The target is a DUF2007 domain-containing protein from Cyanobacteriota.

Target sequence: MDAEEMLRQQIAEQGEMISTNLLTELGNRAVAMGLIAGHGFHGGRYEILRQGEVMLLSPQEAQSYLQDLIAESEK

Starting binder sequence: SVRLKLKIIYEDEKGYLYVFDVFSDGIAEVNIFDPNGNEVRNMFFPFDGDPDDKEEAKKILIETAEEYLPNN

Backbone model:
Amino acid sequence: MDAEEMLRQQIAEQGEMISTNLLTELGNRAVAMGLIAGHGFHGGRYEILRQGEVMLLSPQEAQSYLQDLIAESEK
Amino acid sequence: SVRLKLKIIYEDEKGYLYVFDVFSDGIAEVNIFDPNGNEVRNMFFPFDGDPDDKEEAKKILIETAEEYLPNN
């Protein structure tokens, strides 16, 4: 593996880790606010438990959903 | 800062392994591994039990995981 490939891989891994941390923080905030019952990964999809229903979203969709849910709750 | 308060490891009758971590902010995490050791699910959820009562905490955590993870 040459230096350029190693750098590209490292940047991708950092981006994935940063997104995962934000998603966990948003989910935990939503739990603390009483907006959802739980959240986490199921395979490559993000699971959100709300009002007895299971939502399976892409990580990006889950981030947007949680941001919107929290923002609406703070009005 | 958030600190780990309790860790419980549980194996069900099908050979699935549940690793529960309870944190100081009242959030619990479960990581579930199939019988081959592959992680198949990760979930965060509220824990409202007493982490110092390990037997009761284990019961609550398992019941919560079973309620929220129906395709375990």
């Amino acid at each position: 593996m040459d230096a350029e490939e190693m750098l590209r891989q490292q940047i991708a891994e950092q981006g994935e880790m940063i997104s995962t941390n934000l998603l966990t923080e948003l989910g935990n905030r939503a739990v603390a606010m009483g907006l959802i019952a739980g959240h986490g990964f199921h395979g490559g999809r993000y699971e959100i438990l709300r009002q007895g229903e299971v939502m399976l979203l892409s990580p990006q969709e889950a981030q947007s959903y949680l941001q919107d849910l929290i923002a609406e709750s703070e009005k | 800062s958030v600190r780990l308060k309790l860790k419980i490891i549980y194996e069900d009758e099908k050979g699935y392994l549940y690793v529960f971590d309870v944190f100081s902010d009242g959030i619990a995490e479960v990581n579930i591994f199939d019988p081959n050791g592959n992680e198949v699910r990760n979930m965060f959820f509220p824990f409202d039990g007493d982490p110092d009562d390990k037997e009761e905490a284990k019961k609550i955590l398992i019941e919560t995981a079973e309620e929220y993870l129906p395709n375990n």

All structures and binding effects described here are computed rather than measured, and may be mistaken.

## Variant 1: F44Y

In the starting design, the first baseline, binder F44 on strand 4 lies against target T24 and H39 and shares a backbone hydrogen bond with H39. Predicted binding for F44Y versus the baseline is a tie, so the baseline stands. Tyrosine keeps the same contacts, and its added hydroxyl seems to be merely tolerated.

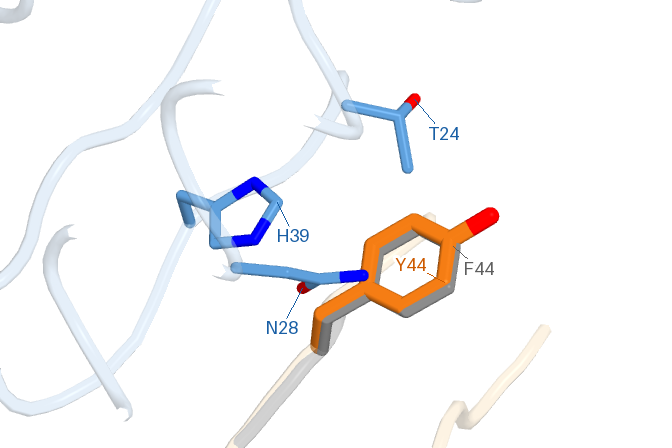
F44Y beside target T24, N28 and H39, with the old side chain in gray, the new one in orange and target residues in blue. These views use one predicted model apiece and draw its polar contacts as dashes; the text goes by what most predictions agree on, which may be fewer bonds.

## Variant 2: F44Y and F45T

F44Y is now paired with F45T, at a neighboring binder residue that only grazes target A37 and G38. One would expect this variant to bind about as tightly as the baseline, which is retained. Y44 preserves the contacts of F44 and T45 grazes the same residues, although binder M43 loses target G40. A large ring at position 45 appears dispensable.

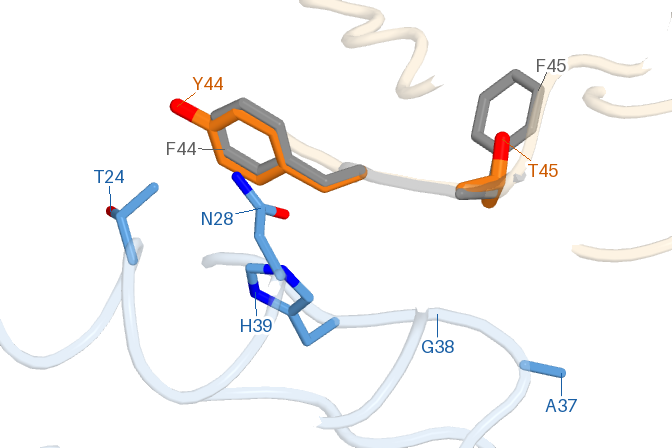
F44Y and F45T with target T24, N28, A37, G38 and H39.

## Variant 3: M43L and F44M

Binder M43 on strand 4 reaches target G38, H39, G40, E47 and L49, while F44 covers T24 and H39. In the presence of M43L and F44M, predicted binding appears diminished, and neither is kept. The variant cannot be placed reliably on the target. Branching at 43 or loss of the ring at 44 could spoil the fit, although both positions remain hydrophobic.

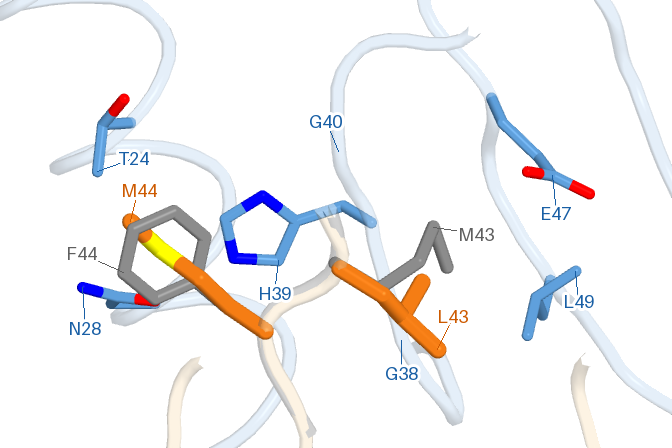
M43L and F44M with target T24, N28, G38, H39, G40, E47 and L49.

## Variant 4: I27Q and Y68D

Binder I27 on strand 3 contacts target V31, and Y68 on the binder's helix contacts target A37 and L49. With I27Q and Y68D, affinity is estimated to be lower than that of the baseline, which stays. No dependable bound structure emerges. Both mutations bring polar groups to nonpolar partners, which would offer little compensation for the water those groups must shed.

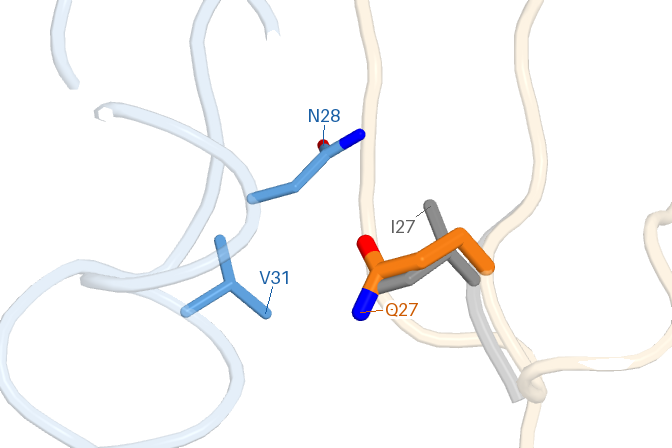
I27Q near target N28 and V31.

## Variant 5: R41Y

Binder R41 on strand 4 rests against target H42 and forms a salt bridge with E47. For R41Y, the modelled interface binds worse, so arginine remains. Tyrosine touches both partners and hydrogen-bonds to E47, while binder M43 loses target G40. A neutral hydrogen bond is probably an incomplete substitute for the charged pair.

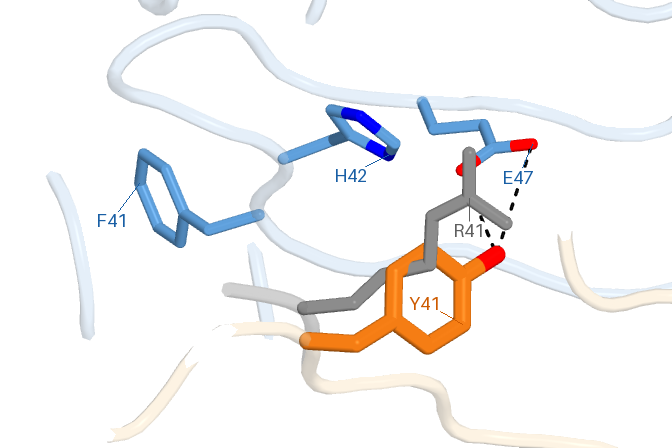
R41Y with target F41, H42 and E47.

## Variant 6: R41K and F45N

R41K alters the binder's partner for target H42 and E47, and F45N alters its light contact with A37 and G38. In predicted binding, the advantage goes to the baseline, which is kept. The variant's placement is uncertain. Lysine conserves the charge but lacks arginine's reach and broad hydrogen-bonding group, while asparagine is poorly suited to strands; either could be responsible.

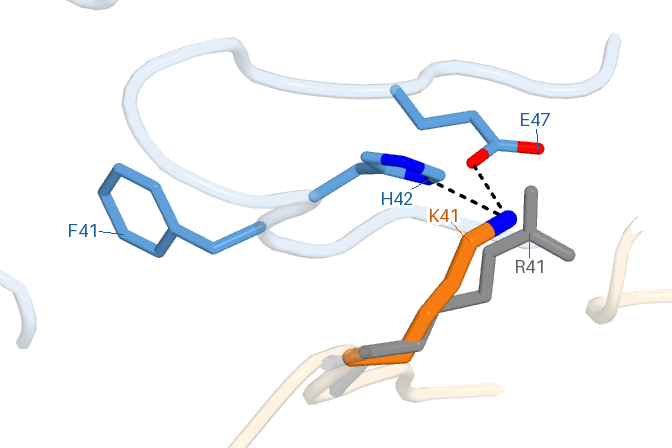
R41K with target F41, H42 and E47.

## Variant 7: M43F

M43F puts a ring in place of the binder methionine that spans target G38, H39, G40, E47 and L49. One would expect this variant to bind more tightly than the baseline, and it becomes the new baseline. F43 contacts G38, H39 and L49, and binder V40 gains a backbone hydrogen bond with target G43. The rigid ring may seat the strand so that its pairing with the target extends further.

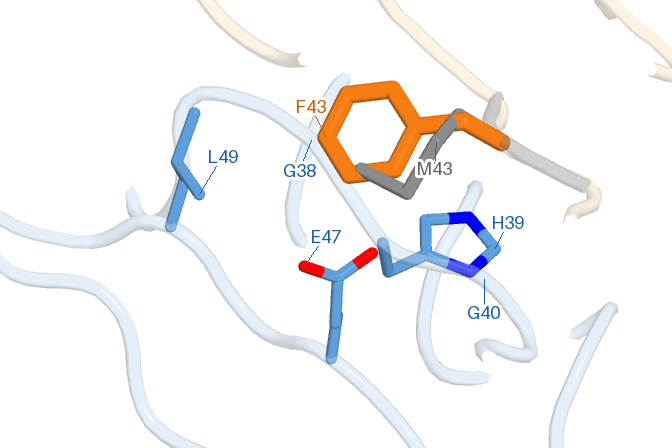
M43F among target G38, H39, G40, E47 and L49.

## Variant 8: L69N

Binder L69, in the loop after the helix, makes only marginal contact with target E47. With L69N, computed binding appears diminished, and leucine is retained. Asparagine holds no persistent target contact. So small a change in contacts explains little, but a hydrophobic residue here may support the edge of the interface.

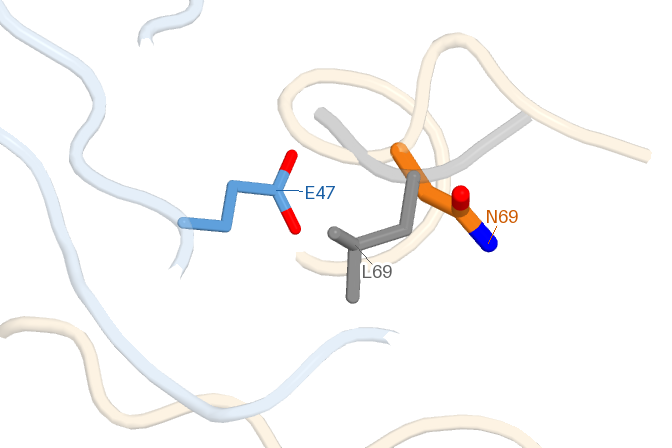
L69N near target E47.

## Variant 9: F43M and P46A

F43M reverts the binder residue lying against target G38, H39 and L49, while P46A replaces a strand 4 proline that contacts target V31. Affinity is estimated to be close to that of the baseline, which is unchanged. M43 recovers G40 and E47, A46 skims V31 and A37, and binder R41 gains a hydrogen bond to target H42. Since methionine alone is less favorable than phenylalanine in this background, the tie suggests that alanine compensates.

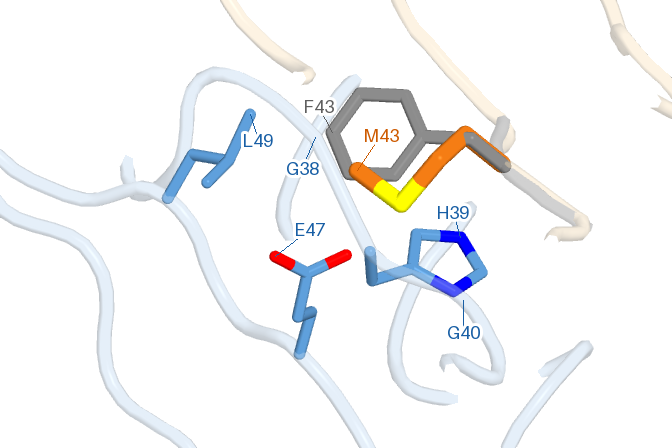
F43M among target G38, H39, G40, E47 and L49.

## Variant 10: P46A and Y68L

P46A, opposite target V31, is now combined with Y68L, at a binder helix position that currently contacts target L49. The interface is predicted to bind far better, and both mutations join F43 in the baseline. L68 keeps L49, A46 lightly meets V31 and A37, and the backbone bond from binder V40 to target G43 disappears.

These contacts do not explain the gain. Leucine may fit L49 more comfortably, and alanine restores a backbone NH that could regularize the strand, but their contributions are not separated here.

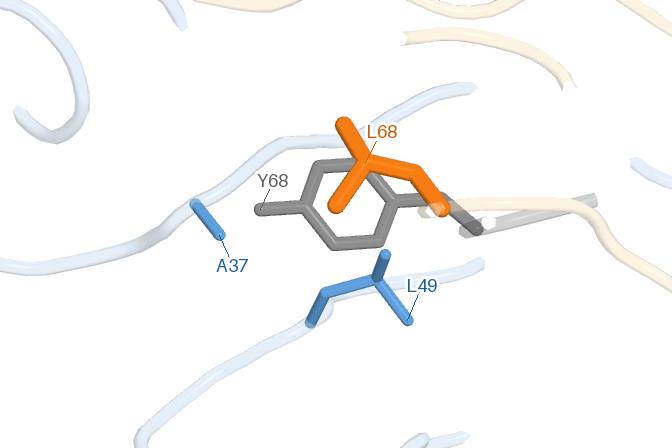
Y68L beside target A37 and L49.

## Variant 11: N71D

Binder N71 lies in the terminal loop, without lasting target contact. N71D versus the baseline is a tie in predicted binding, and the mutation is not adopted. Aspartate likewise finds no partner, which probably explains why the added charge matters little.

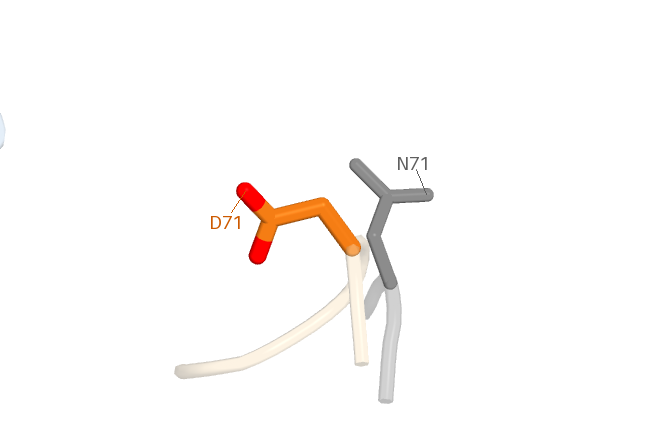
N71D, with no target residue near enough to draw.

## Variant 12: F43M and L69F

Binder F43 now contacts target G38, H39, E47 and L49, while L69 just brushes E47. One would expect the variant carrying F43M and L69F to bind more tightly than the baseline, and both mutations are carried forward. M43 lies against H39, G40 and E47, F69 reaches L49, and binder V40 regains its backbone bond with target G43. The ring at 69 plausibly takes over the coverage of L49 from position 43, so the mutations may be complementary.

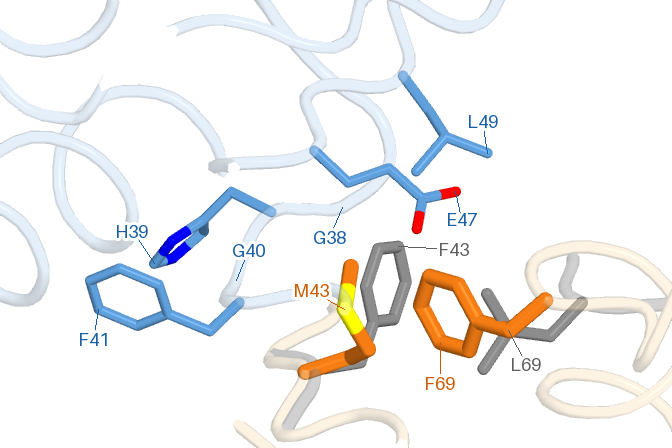
F43M and L69F with target G38, H39, G40, F41, E47 and L49.

## Variant 13: M43E and F45L

Binder M43 contacts target H39, G40 and E47, whereas F45 only skims V31, A37 and G38. In the presence of M43E and F45L, predicted binding appears greatly diminished, and the baseline holds. No bound arrangement is reliable. Repulsion between the new glutamate and target E47 is a likely cause, although a contribution from L45 cannot be excluded.

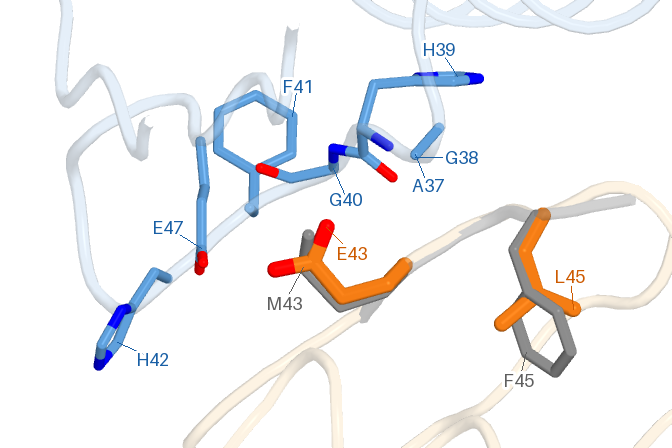
M43E and F45L, laid onto the earlier design's pose, with target A37 through H42 and E47.

## Variant 14: I27V and M43S

I27V shortens the binder side chain against target N28 and V31, and M43S shortens the one against H39, G40 and E47. Estimated affinity is close to that of the baseline, so neither is adopted. V27 keeps only N28, S43 faintly contacts target H39, G40 and F41, and binder N72 gains a backbone hydrogen bond to target H42. Bulk at 43 seems dispensable here, perhaps because binder L68 and F69 cover L49 or because the new bond compensates.

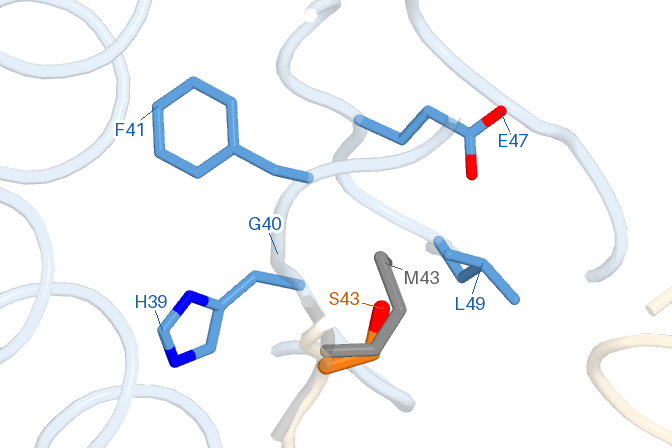
M43S with target H39, G40, F41, E47 and L49.

## Variant 15: I27Q and F44H

Binder I27 meets target N28 and V31, and F44 now meets T24, N28 and H39. For I27Q with F44H, the modelled interface binds far worse, and both are discarded. Q27 keeps its neighbors and adds a hydrogen bond to the N28 backbone; H44 retains T24, H39 and the backbone bond but loses N28. The new bond probably cannot repay the cost of burying more polar side chains against the target helix.

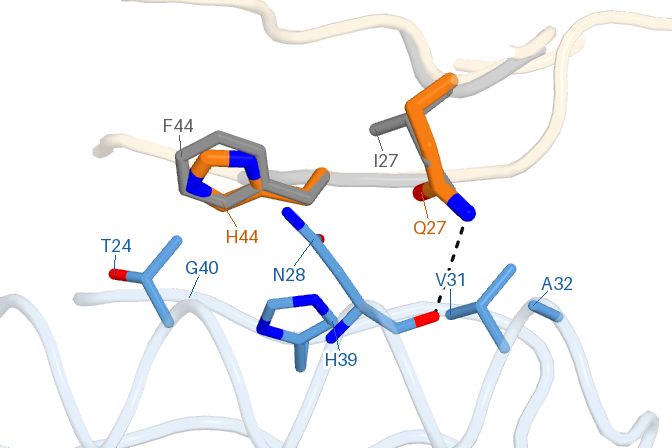
F44H and I27Q with target T24, N28, V31, A32, H39 and G40.

## Variant 16: V40Q and F44L

V40Q changes the strand 4 residue whose backbone bonds to target G43, and F44L removes the binder's ring from target T24, N28 and H39. The predicted binding advantage goes to the baseline by a wide margin, and it stays. Q40 loses the backbone bond and only grazes target F41, H42 and G43, while L44 holds H39 alone. Shorter strand pairing and lost contact with the target helix may both contribute.

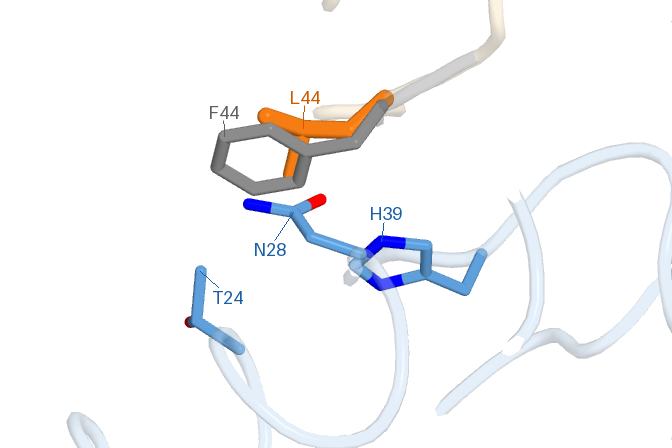
F44L beside target T24, N28 and H39.

## Variant 17: P51Y

Binder P51 occupies a loop with no sustained target contact. One would expect P51Y to bind about as tightly as the baseline, and proline stays. Tyrosine does not engage the target either, suggesting that extra aromatic surface offers little this far from the interface.

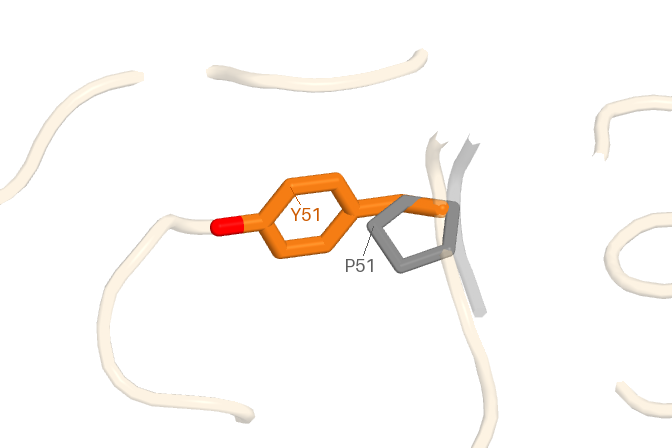
P51Y, with no target residue close enough to show.

## Variant 18: F44Q and L68Y

F44Q replaces the binder ring against target T24, N28 and H39, and L68Y restores tyrosine opposite target L49. With both present, computed binding appears diminished, and neither is kept. Q44 keeps its H39 interactions and hydrogen-bonds to N28 but loses T24, while Y68 touches A37 as well as L49. The added contacts apparently fail to offset losing the ring at 44, the leucine at 68, or both.

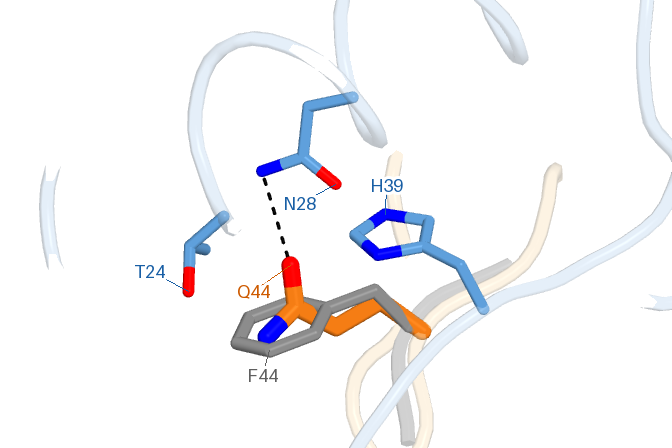
F44Q beside target T24, N28 and H39.

## Variant 19: R41W and N42W

Binder R41 contacts target H42 and pairs with E47, while binder N42 bonds backbone to backbone with target F41. With R41W and N42W, affinity is estimated to be far lower than that of the baseline, which is retained. W42 keeps the backbone bond and leans on F41, and W41 still meets H42, but the salt bridge is gone. That loss echoes R41Y, although the bulk of adjacent tryptophans may add to the penalty.

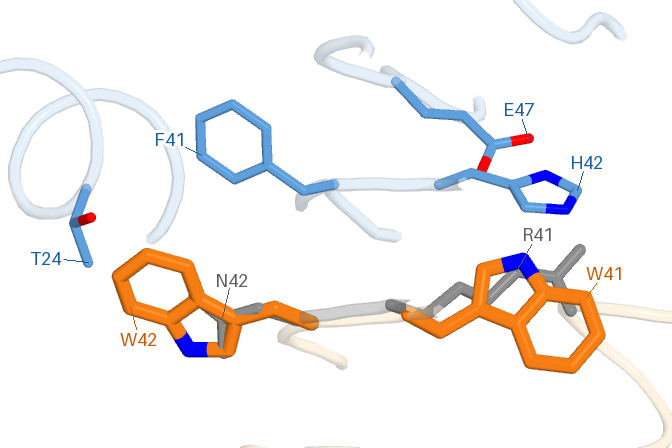
R41W and N42W, with the old binder laid onto the new pose, near target T24, F41, H42 and E47.

## The final design and the target's preferences

The best design is variant 12, which differs from the start by P46A, Y68L and L69F. It is predicted to bind far better than the starting design, through a confidently modelled interface.

Final binder sequence: SVRLKLKIIYEDEKGYLYVFDVFSDGIAEVNIFDPNGNEVRNMFFAFDGDPDDKEEAKKILIETAEELFPNN

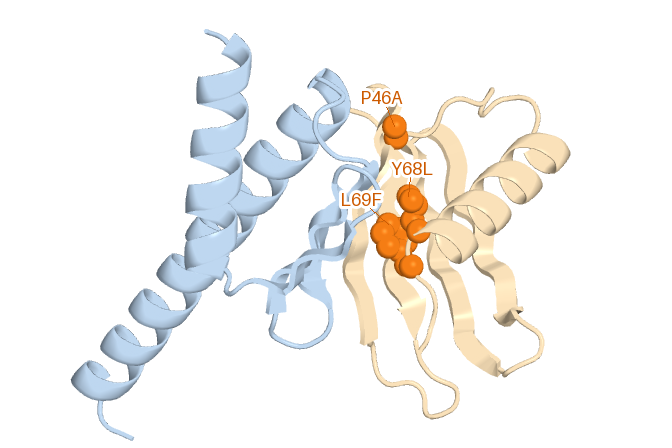
The final complex, with the target in pale blue, the binder in pale orange and side chains that differ from the start as orange spheres.

The predictions favor a binder that pairs a strand with the target, joining the backbones of binder V40, N42 and F44 to target G43, F41 and H39, respectively. Along this strand they favor arginine at 41, opposite target E47, and phenylalanine or tyrosine at 44, against target T24 and H39. Every other replacement tried at 44 accompanies weaker predicted binding, though always alongside a second mutation. Position 43 depends on its surroundings, accommodating methionine, phenylalanine and, in one combination, serine.

Around the strand, the predictions favor nonpolar binder residues: isoleucine or possibly valine at 27 against the target helix, alanine at 46 together with leucine at 68, and phenylalanine at 69, alongside M43, to help cover target L49. They disfavor variants that give up the salt bridge, put an acid at 43 beside target E47, or place polar side chains at 27, 68 or 69. Extra hydrogen bonds do not by themselves signal improvement, and the mutations tried at loop positions 51 and 71 leave predicted binding about the same.